The target is DNA primase from an unclassified Dyella, possibly a single domain of the protein.

Target sequence: MTFRTINESTLPRNWRKRLPRPMDYYPSELRALRRTYPGGIEGHCPFCGDRHRALKVDLRGAERHWRCFACDQQGDIVDFHHRKAGLSFESAVLSLMEMR

Starting antibody Fv, numbered sequentially along each chain: VH: DVQLQESGPSLVKPSQTLSLTCSVTGDSITRGSWSWIRKFPGNRLEYMGYVNSSGNTDYNPSLKSRISITRDTSKNQYYLDLNSVTTEDTATYYCANVPLEYWGQGTLVTVSA VL: DIVLTQSPATLSVTPGNSVSLSCRASQSVFIFLHWYQQKSHESPRLLIKAADERASGIPSRFSGSGSGTDFTLSINSVETEDFGMYFCQQDLTDHFTFGGGTKLEIK

All structures and binding changes here come from computer predictions of each variant's interface, not from measurements.

## Round 1

The change is VL D94Y, in CDR-L3. In the starting design, which is the first parent sequence, Asp94 forms salt bridges with target Arg35 and Arg60 and a hydrogen bond to the backbone of target Gly39. How would you characterise the impact of D94Y on the modelled bound state?

Prediction: The bound state is strongly destabilised, and the parent sequence stays. The variant has no reliable pose, so its contacts are unknown. A bulky, neutral tyrosine probably cannot replace a small carboxylate that pairs with two arginines.

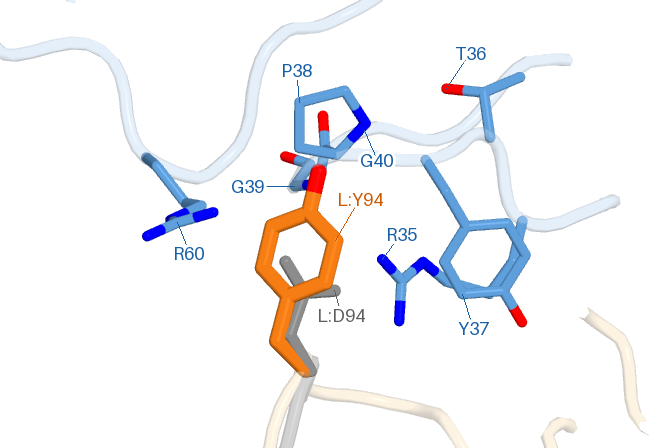
VL D94Y laid onto the parent's pose near target Arg35, Gly39 and Arg60, with the old side chain gray, the new one orange and target residues blue. Each close-up shows one of several predicted models, with close polar atoms joined by dashes; the text counts only contacts that most of the models share.

## Round 2

VH N52V/N56S alters two CDR-H2 residues. Asn52 only grazes target Pro38, and Asn56 has no lasting contact with the target. Compare this variant with the parent sequence: which is expected to bind more tightly?

Prediction: The variant, which becomes the new parent. Val52 packs against Pro38, while Ser56 still makes no steady contact. VH Tyr50 also gains contacts with target Tyr37 and Pro38. A nonpolar valine plausibly suits the proline ring better than an amide does, but the two changes come together, so neither can take the credit alone.

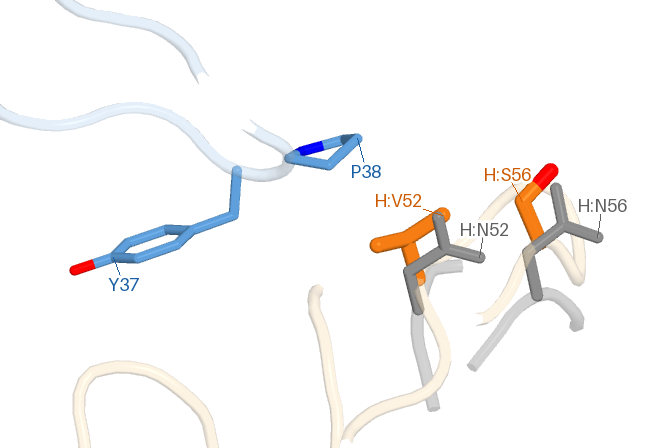
VH N52V/N56S with target Tyr37 and Pro38.

## Round 3

VL F32V lies in CDR-L1, where Phe32 rests against target Leu33, Arg34, Arg35 and Ile41. Does F32V strengthen or weaken the modelled complex?

Prediction: It weakens it greatly and is discarded. No dependable pose emerges. Valine is hydrophobic too, but it is probably too short to cover the surface that the phenyl ring spans.

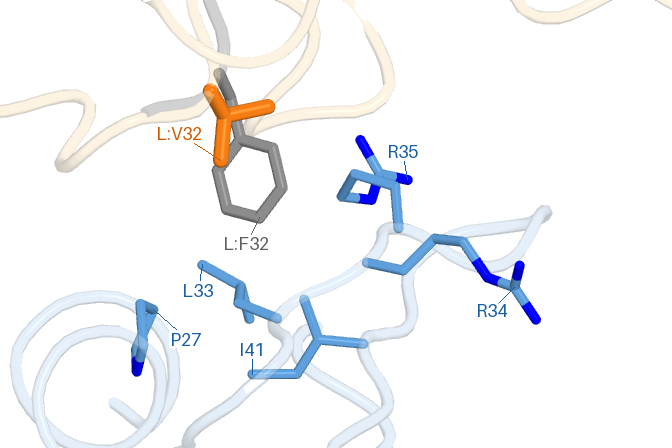
VL F32V with target Pro27, Leu33, Arg34, Arg35 and Ile41.

## Round 4

VH S33H is in CDR-H1. Ser33 makes only glancing contact with target Tyr37. What does S33H do to the modelled bound state?

Prediction: The bound state is stabilised, and S33H joins the parent sequence. His33 packs against Tyr37, although VH Tyr50 loses its contact with target Pro38. The imidazole ring likely offers the tyrosine a broad surface that the small serine cannot.

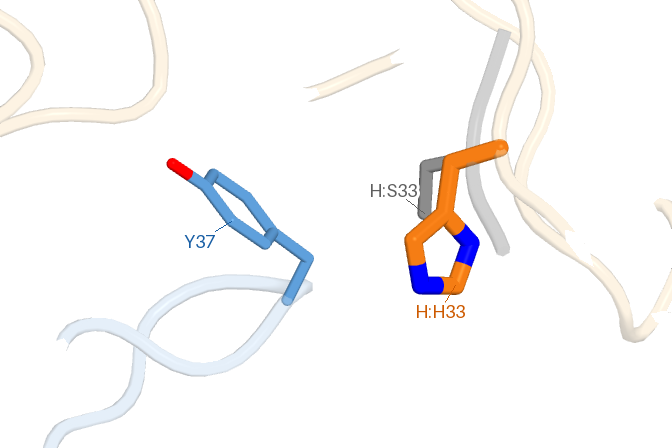
VH S33H with target Tyr37.

## Round 5

VL D94N swaps a carboxylate for an amide. Asp94 pairs with target Arg35 and Arg60 and hydrogen-bonds to the target's Gly39 backbone. Which is expected to bind more tightly, the D94N variant or the parent sequence?

Prediction: The parent sequence, by a wide margin, so it is kept. Asn94 hydrogen-bonds to Arg35 and to the backbone of target Pro38, and VH Tyr50 gains packing and a backbone hydrogen bond at Pro38. Both salt bridges and the Gly39 bond are gone, however. Asparagine is almost the same size as aspartate, which suggests that the negative charge is what matters here.

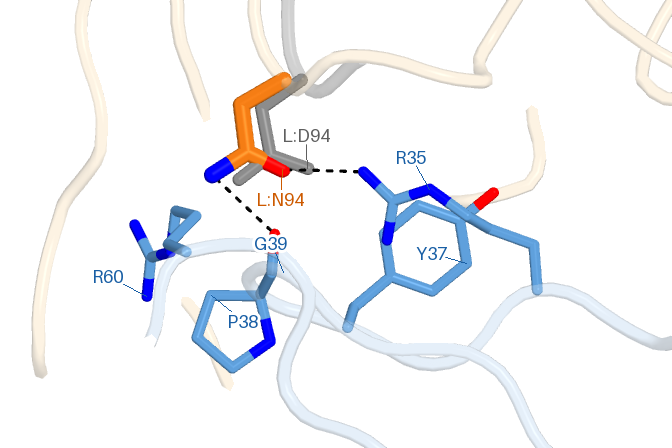
VL D94N with target Arg35, Tyr37, Pro38, Gly39 and Arg60.

## Round 6

VL F32V is now made in a parent that carries VH His33. Phe32 again lies against target Leu33, Arg34, Arg35 and Ile41. In this setting, does F32V strengthen or weaken the modelled complex?

Prediction: It weakens it severely and is dropped. This time there is a pose to inspect, and Val32 reaches only Arg35. Losing Leu33, Arg34 and Ile41 supports the idea that this position needs a large side chain.

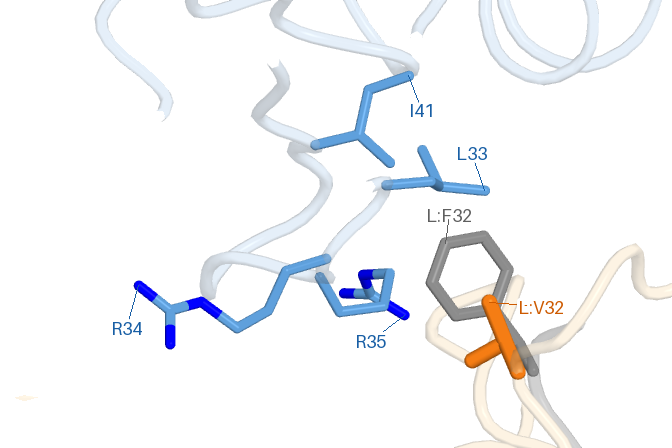
VL F32V with target Leu33, Arg34, Arg35 and Ile41.

## Round 7

VL L92D is in CDR-L3. Leu92 packs against target Met23 and makes a backbone hydrogen bond to target Arg35. How would you characterise the impact of L92D on the modelled bound state?

Prediction: The bound state is heavily destabilised, and the parent keeps Leu92. The variant cannot be placed with confidence. Despite the nearby arginine, this side chain faces a nonpolar methionine, where a carboxylate would probably shed water without finding a partner.

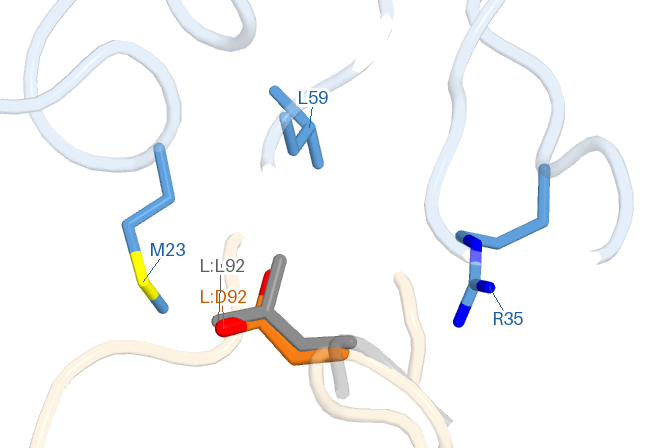
VL L92D laid onto the parent's pose, with target Met23, Arg35 and Leu59.

## Round 8

VL F30L changes a CDR-L1 phenylalanine that sits against target Pro27, in a helix. Compare the F30L variant with the parent sequence: which is expected to bind more tightly?

Prediction: The parent sequence, so Phe30 stays. Leu30 still touches Pro27, and VL Asp94 adds packing against target Pro38, so the contacts do not explain the decline. One possibility is that a flat aromatic face fits against proline better than a branched chain does.

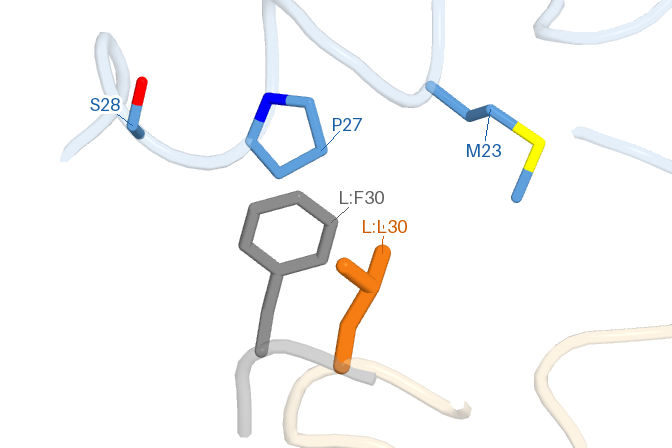
VL F30L with target Met23, Pro27 and Ser28.

## Round 9

VH Y50R/VL D94I alters both chains. Tyr50, in CDR-H2, packs against target Tyr37, while Asp94 engages target Arg35, Arg60 and the Gly39 backbone. Does the pair strengthen or weaken the modelled complex?

Prediction: It weakens it greatly, and neither change is kept. There is no trustworthy pose. Removing the charge at VL position 94 could be enough, judging by rounds 1 and 5, so the effect of Arg50 itself remains unknown.

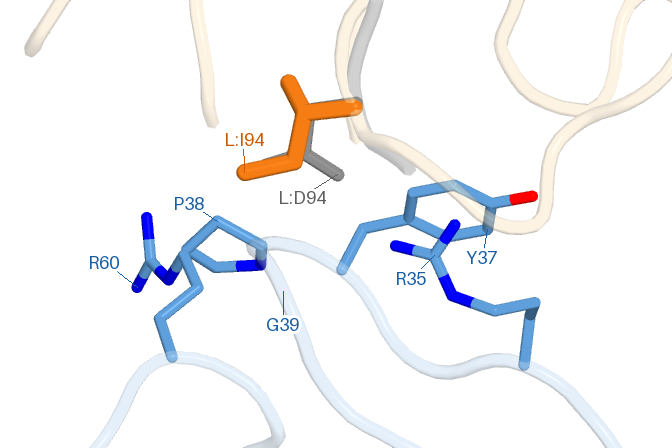
VL D94I laid onto the parent's pose, with target Arg35, Tyr37, Pro38, Gly39 and Arg60.

## Round 10

VL D91I is in CDR-L3. Asp91 hydrogen-bonds to target Tyr37 and also makes a backbone hydrogen bond to target Arg35. What is the impact of D91I on the modelled bound state?

Prediction: The bound state is sharply destabilised, and the parent is unchanged. Ile91 keeps the backbone bond to Arg35 but loses the bond to Tyr37. The tyrosine hydroxyl probably needs a polar partner here, which a hydrocarbon side chain cannot be.

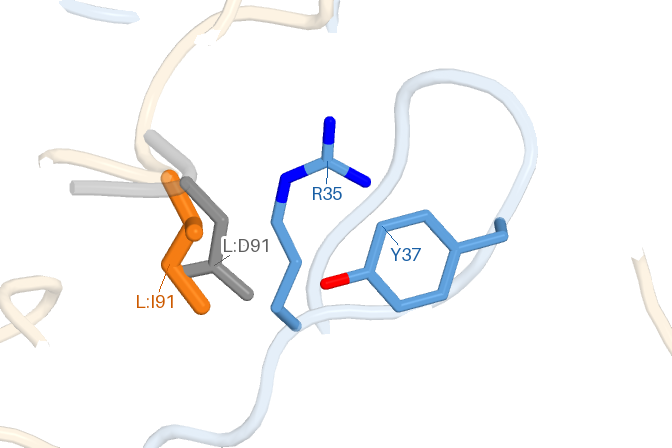
VL D91I with target Arg35 and Tyr37.

## Round 11

VH P99W replaces a CDR-H3 proline that packs against target Tyr37. Which is expected to bind more tightly, the P99W variant or the parent sequence?

Prediction: The parent sequence, by far, and it is retained. Trp99 still contacts Tyr37 and adds a hydrogen bond to the backbone of target Arg35, but VL Asp94 loses its bond to target Gly39. The large indole may nudge the target out of position, or the loop may miss the rigidity of proline.

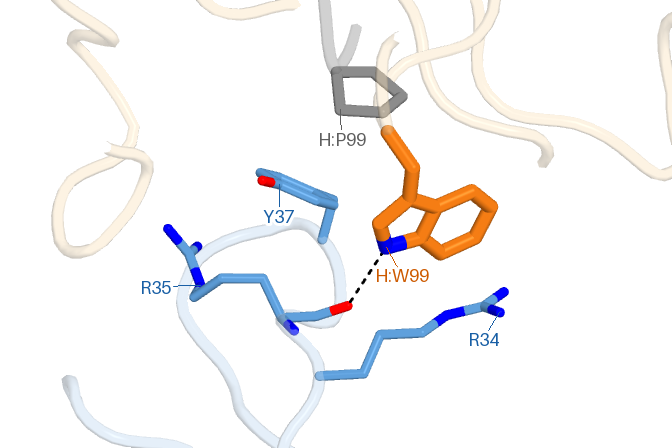
VH P99W with target Arg34, Arg35 and Tyr37.

## Round 12

VL L92I exchanges leucine for its isomer. Leu92 contacts target Met23 and has a backbone hydrogen bond to target Arg35. Does L92I strengthen or weaken the modelled complex?

Prediction: It does neither appreciably, and the parent keeps Leu92. Ile92 still packs against Met23, and the backbone bond to Arg35 passes to neighbouring VL Thr93. Set beside L92D, this suggests that nonpolar character matters more here than exact branching.

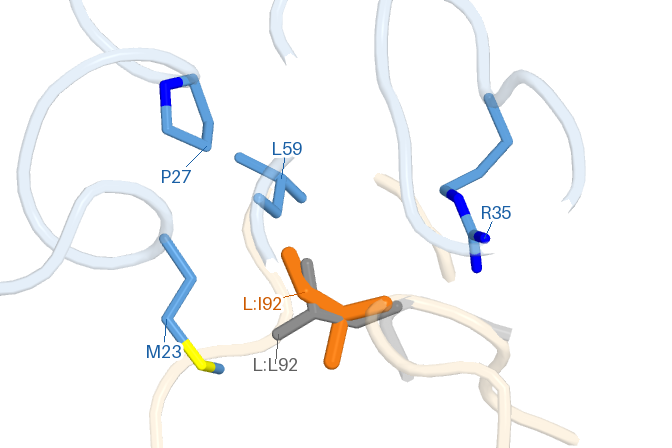
VL L92I with target Met23, Pro27, Arg35 and Leu59.

## Round 13

VL F96N changes a CDR-L3 phenylalanine that lies against target Tyr37. How would you characterise its impact on the modelled bound state?

Prediction: The bound state is destabilised, so F96N is set aside. Asn96 makes no lasting contact with the target. The smaller, polar side chain likely leaves a gap in the packing around Tyr37.

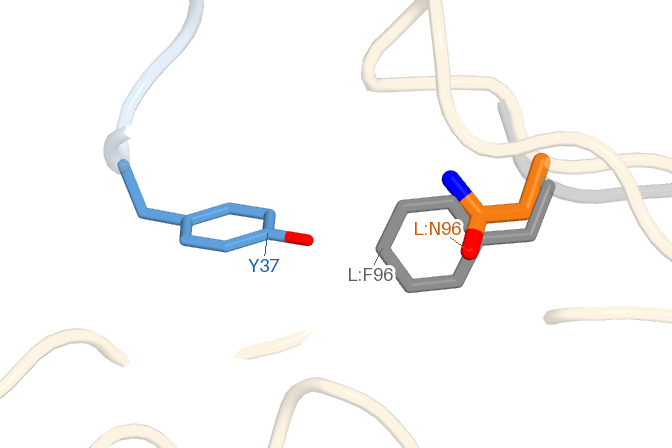
VL F96N with target Tyr37.

## Round 14

VL H95N is also in CDR-L3, where His95 has no steady contact with the target. Compare the H95N variant with the parent sequence: which is expected to bind more tightly?

Prediction: The H95N variant, which becomes the parent. Asn95 makes no steady contact either, but adjacent Asp94 now packs against target Pro38. That contact also appears in the less favorable F30L variant, so it is an incomplete explanation. An indirect effect on the loop's shape is possible.

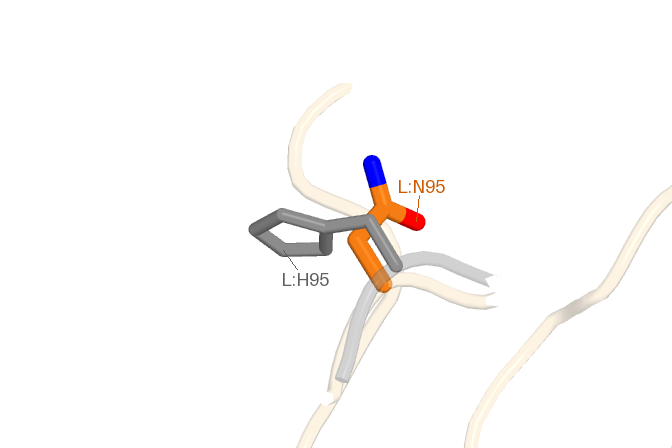
VL H95N, with no target residue close enough to be drawn.

## Round 15

VL F32P puts a proline where Phe32 contacts target Leu33, Arg34, Arg35 and Ile41. Does F32P strengthen or weaken the modelled complex?

Prediction: It weakens it greatly and is not kept. Pro32 touches only Arg35, and a new contact between VL Phe30 and target Ser28 does not compensate. Like valine, proline seems too small to span this patch, and it may also strain the loop.

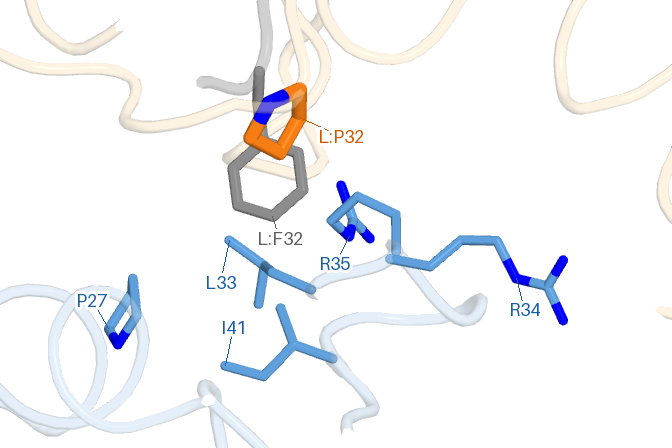
VL F32P with target Pro27, Leu33, Arg34, Arg35 and Ile41.

## Round 16

VL F32H/D94Q changes two loops. Phe32 covers target Leu33, Arg34, Arg35 and Ile41. Asp94 pairs with target Arg35 and Arg60, packs against Pro38 and hydrogen-bonds to the Gly39 backbone. What does the pair do to the modelled bound state?

Prediction: The bound state is strongly destabilised, and the parent stands. No convincing pose is found. Glutamine lacks the charge of aspartate, and histidine is smaller and more polar than phenylalanine. Either could be responsible, and their effects cannot be separated.

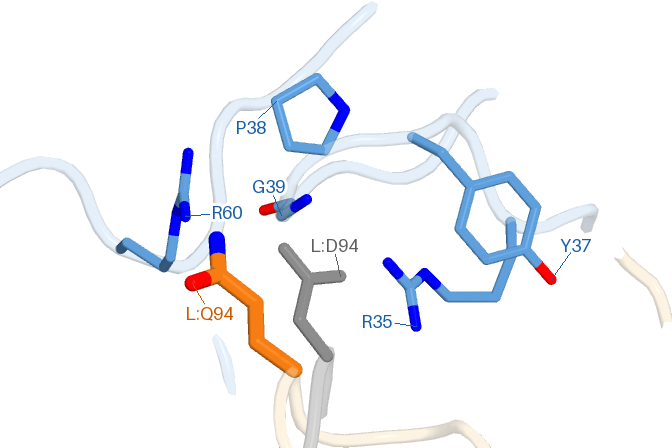
VL D94Q laid onto the parent's pose, with target Arg35, Tyr37, Pro38, Gly39 and Arg60.

## Round 17

VL E53S is in CDR-L2, where Glu53 makes no lasting contact with the target. Which is expected to bind more tightly, the E53S variant or the parent sequence?

Prediction: Neither; they look about equivalent, and the parent is kept. Ser53 also stays clear of the target, which probably explains why removing this charge matters so little.

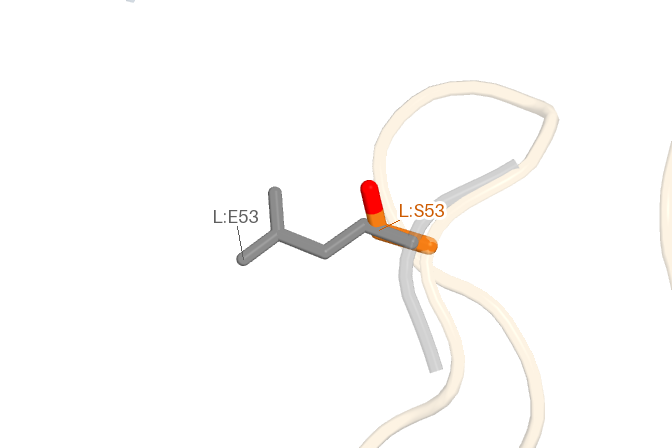
VL E53S, with no target residue near enough to be drawn.

## What the predictions favor

The best design carries VH S33H/N52V/N56S and VL H95N. It is predicted to bind far better than the starting design, although confidence in its interface is only moderate.

Final sequence: VH: DVQLQESGPSLVKPSQTLSLTCSVTGDSITRGHWSWIRKFPGNRLEYMGYVVSSGSTDYNPSLKSRISITRDTSKNQYYLDLNSVTTEDTATYYCANVPLEYWGQGTLVTVSA VL: DIVLTQSPATLSVTPGNSVSLSCRASQSVFIFLHWYQQKSHESPRLLIKAADERASGIPSRFSGSGSGTDFTLSINSVETEDFGMYFCQQDLTDNFTFGGGTKLEIK

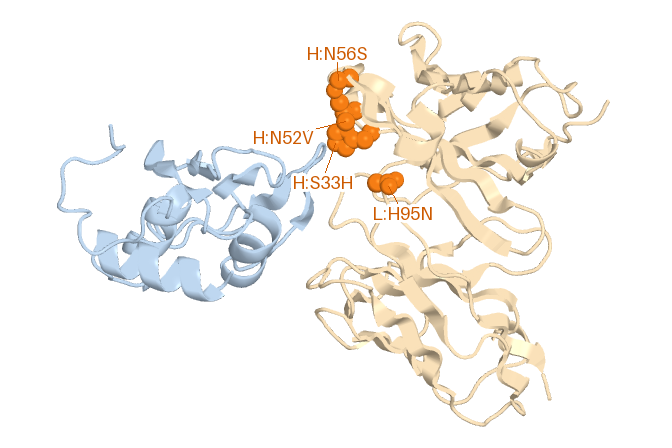
The final complex, with the target pale blue, the binder pale orange and side chains that differ from the start as orange spheres.

The predictions favor a negative charge facing target Arg35 and Arg60. VL Asp94 supplies it, and every variant that replaces it fares far worse, even with the similarly sized asparagine. VH Asp58 also pairs with Arg60 in the final model, but its contribution is untested.

Around target Tyr37, they favor close packing and a polar partner. VH His33, Tyr50 and Val98 and VL Phe96 surround the tyrosine, while VL Asp91 hydrogen-bonds to it. Nonpolar VH Val52 meets neighbouring target Pro38, though its benefit is seen only together with Ser56.

Elsewhere they favor a large hydrophobic ring at VL position 32, spanning target Leu33, Arg34, Arg35 and Ile41. Phenylalanine is preferred to leucine at VL 30, against target Pro27, and either leucine or isoleucine serves at VL 92, against target Met23.

The changes to avoid are neutralising VL Asp94, shrinking VL Phe32 or Phe96, making VL 91 nonpolar, placing an acid at VL 92 and putting tryptophan in place of VH Pro99. The predicted gains come from leaving those residues intact and adjusting positions that have little or no contact to begin with.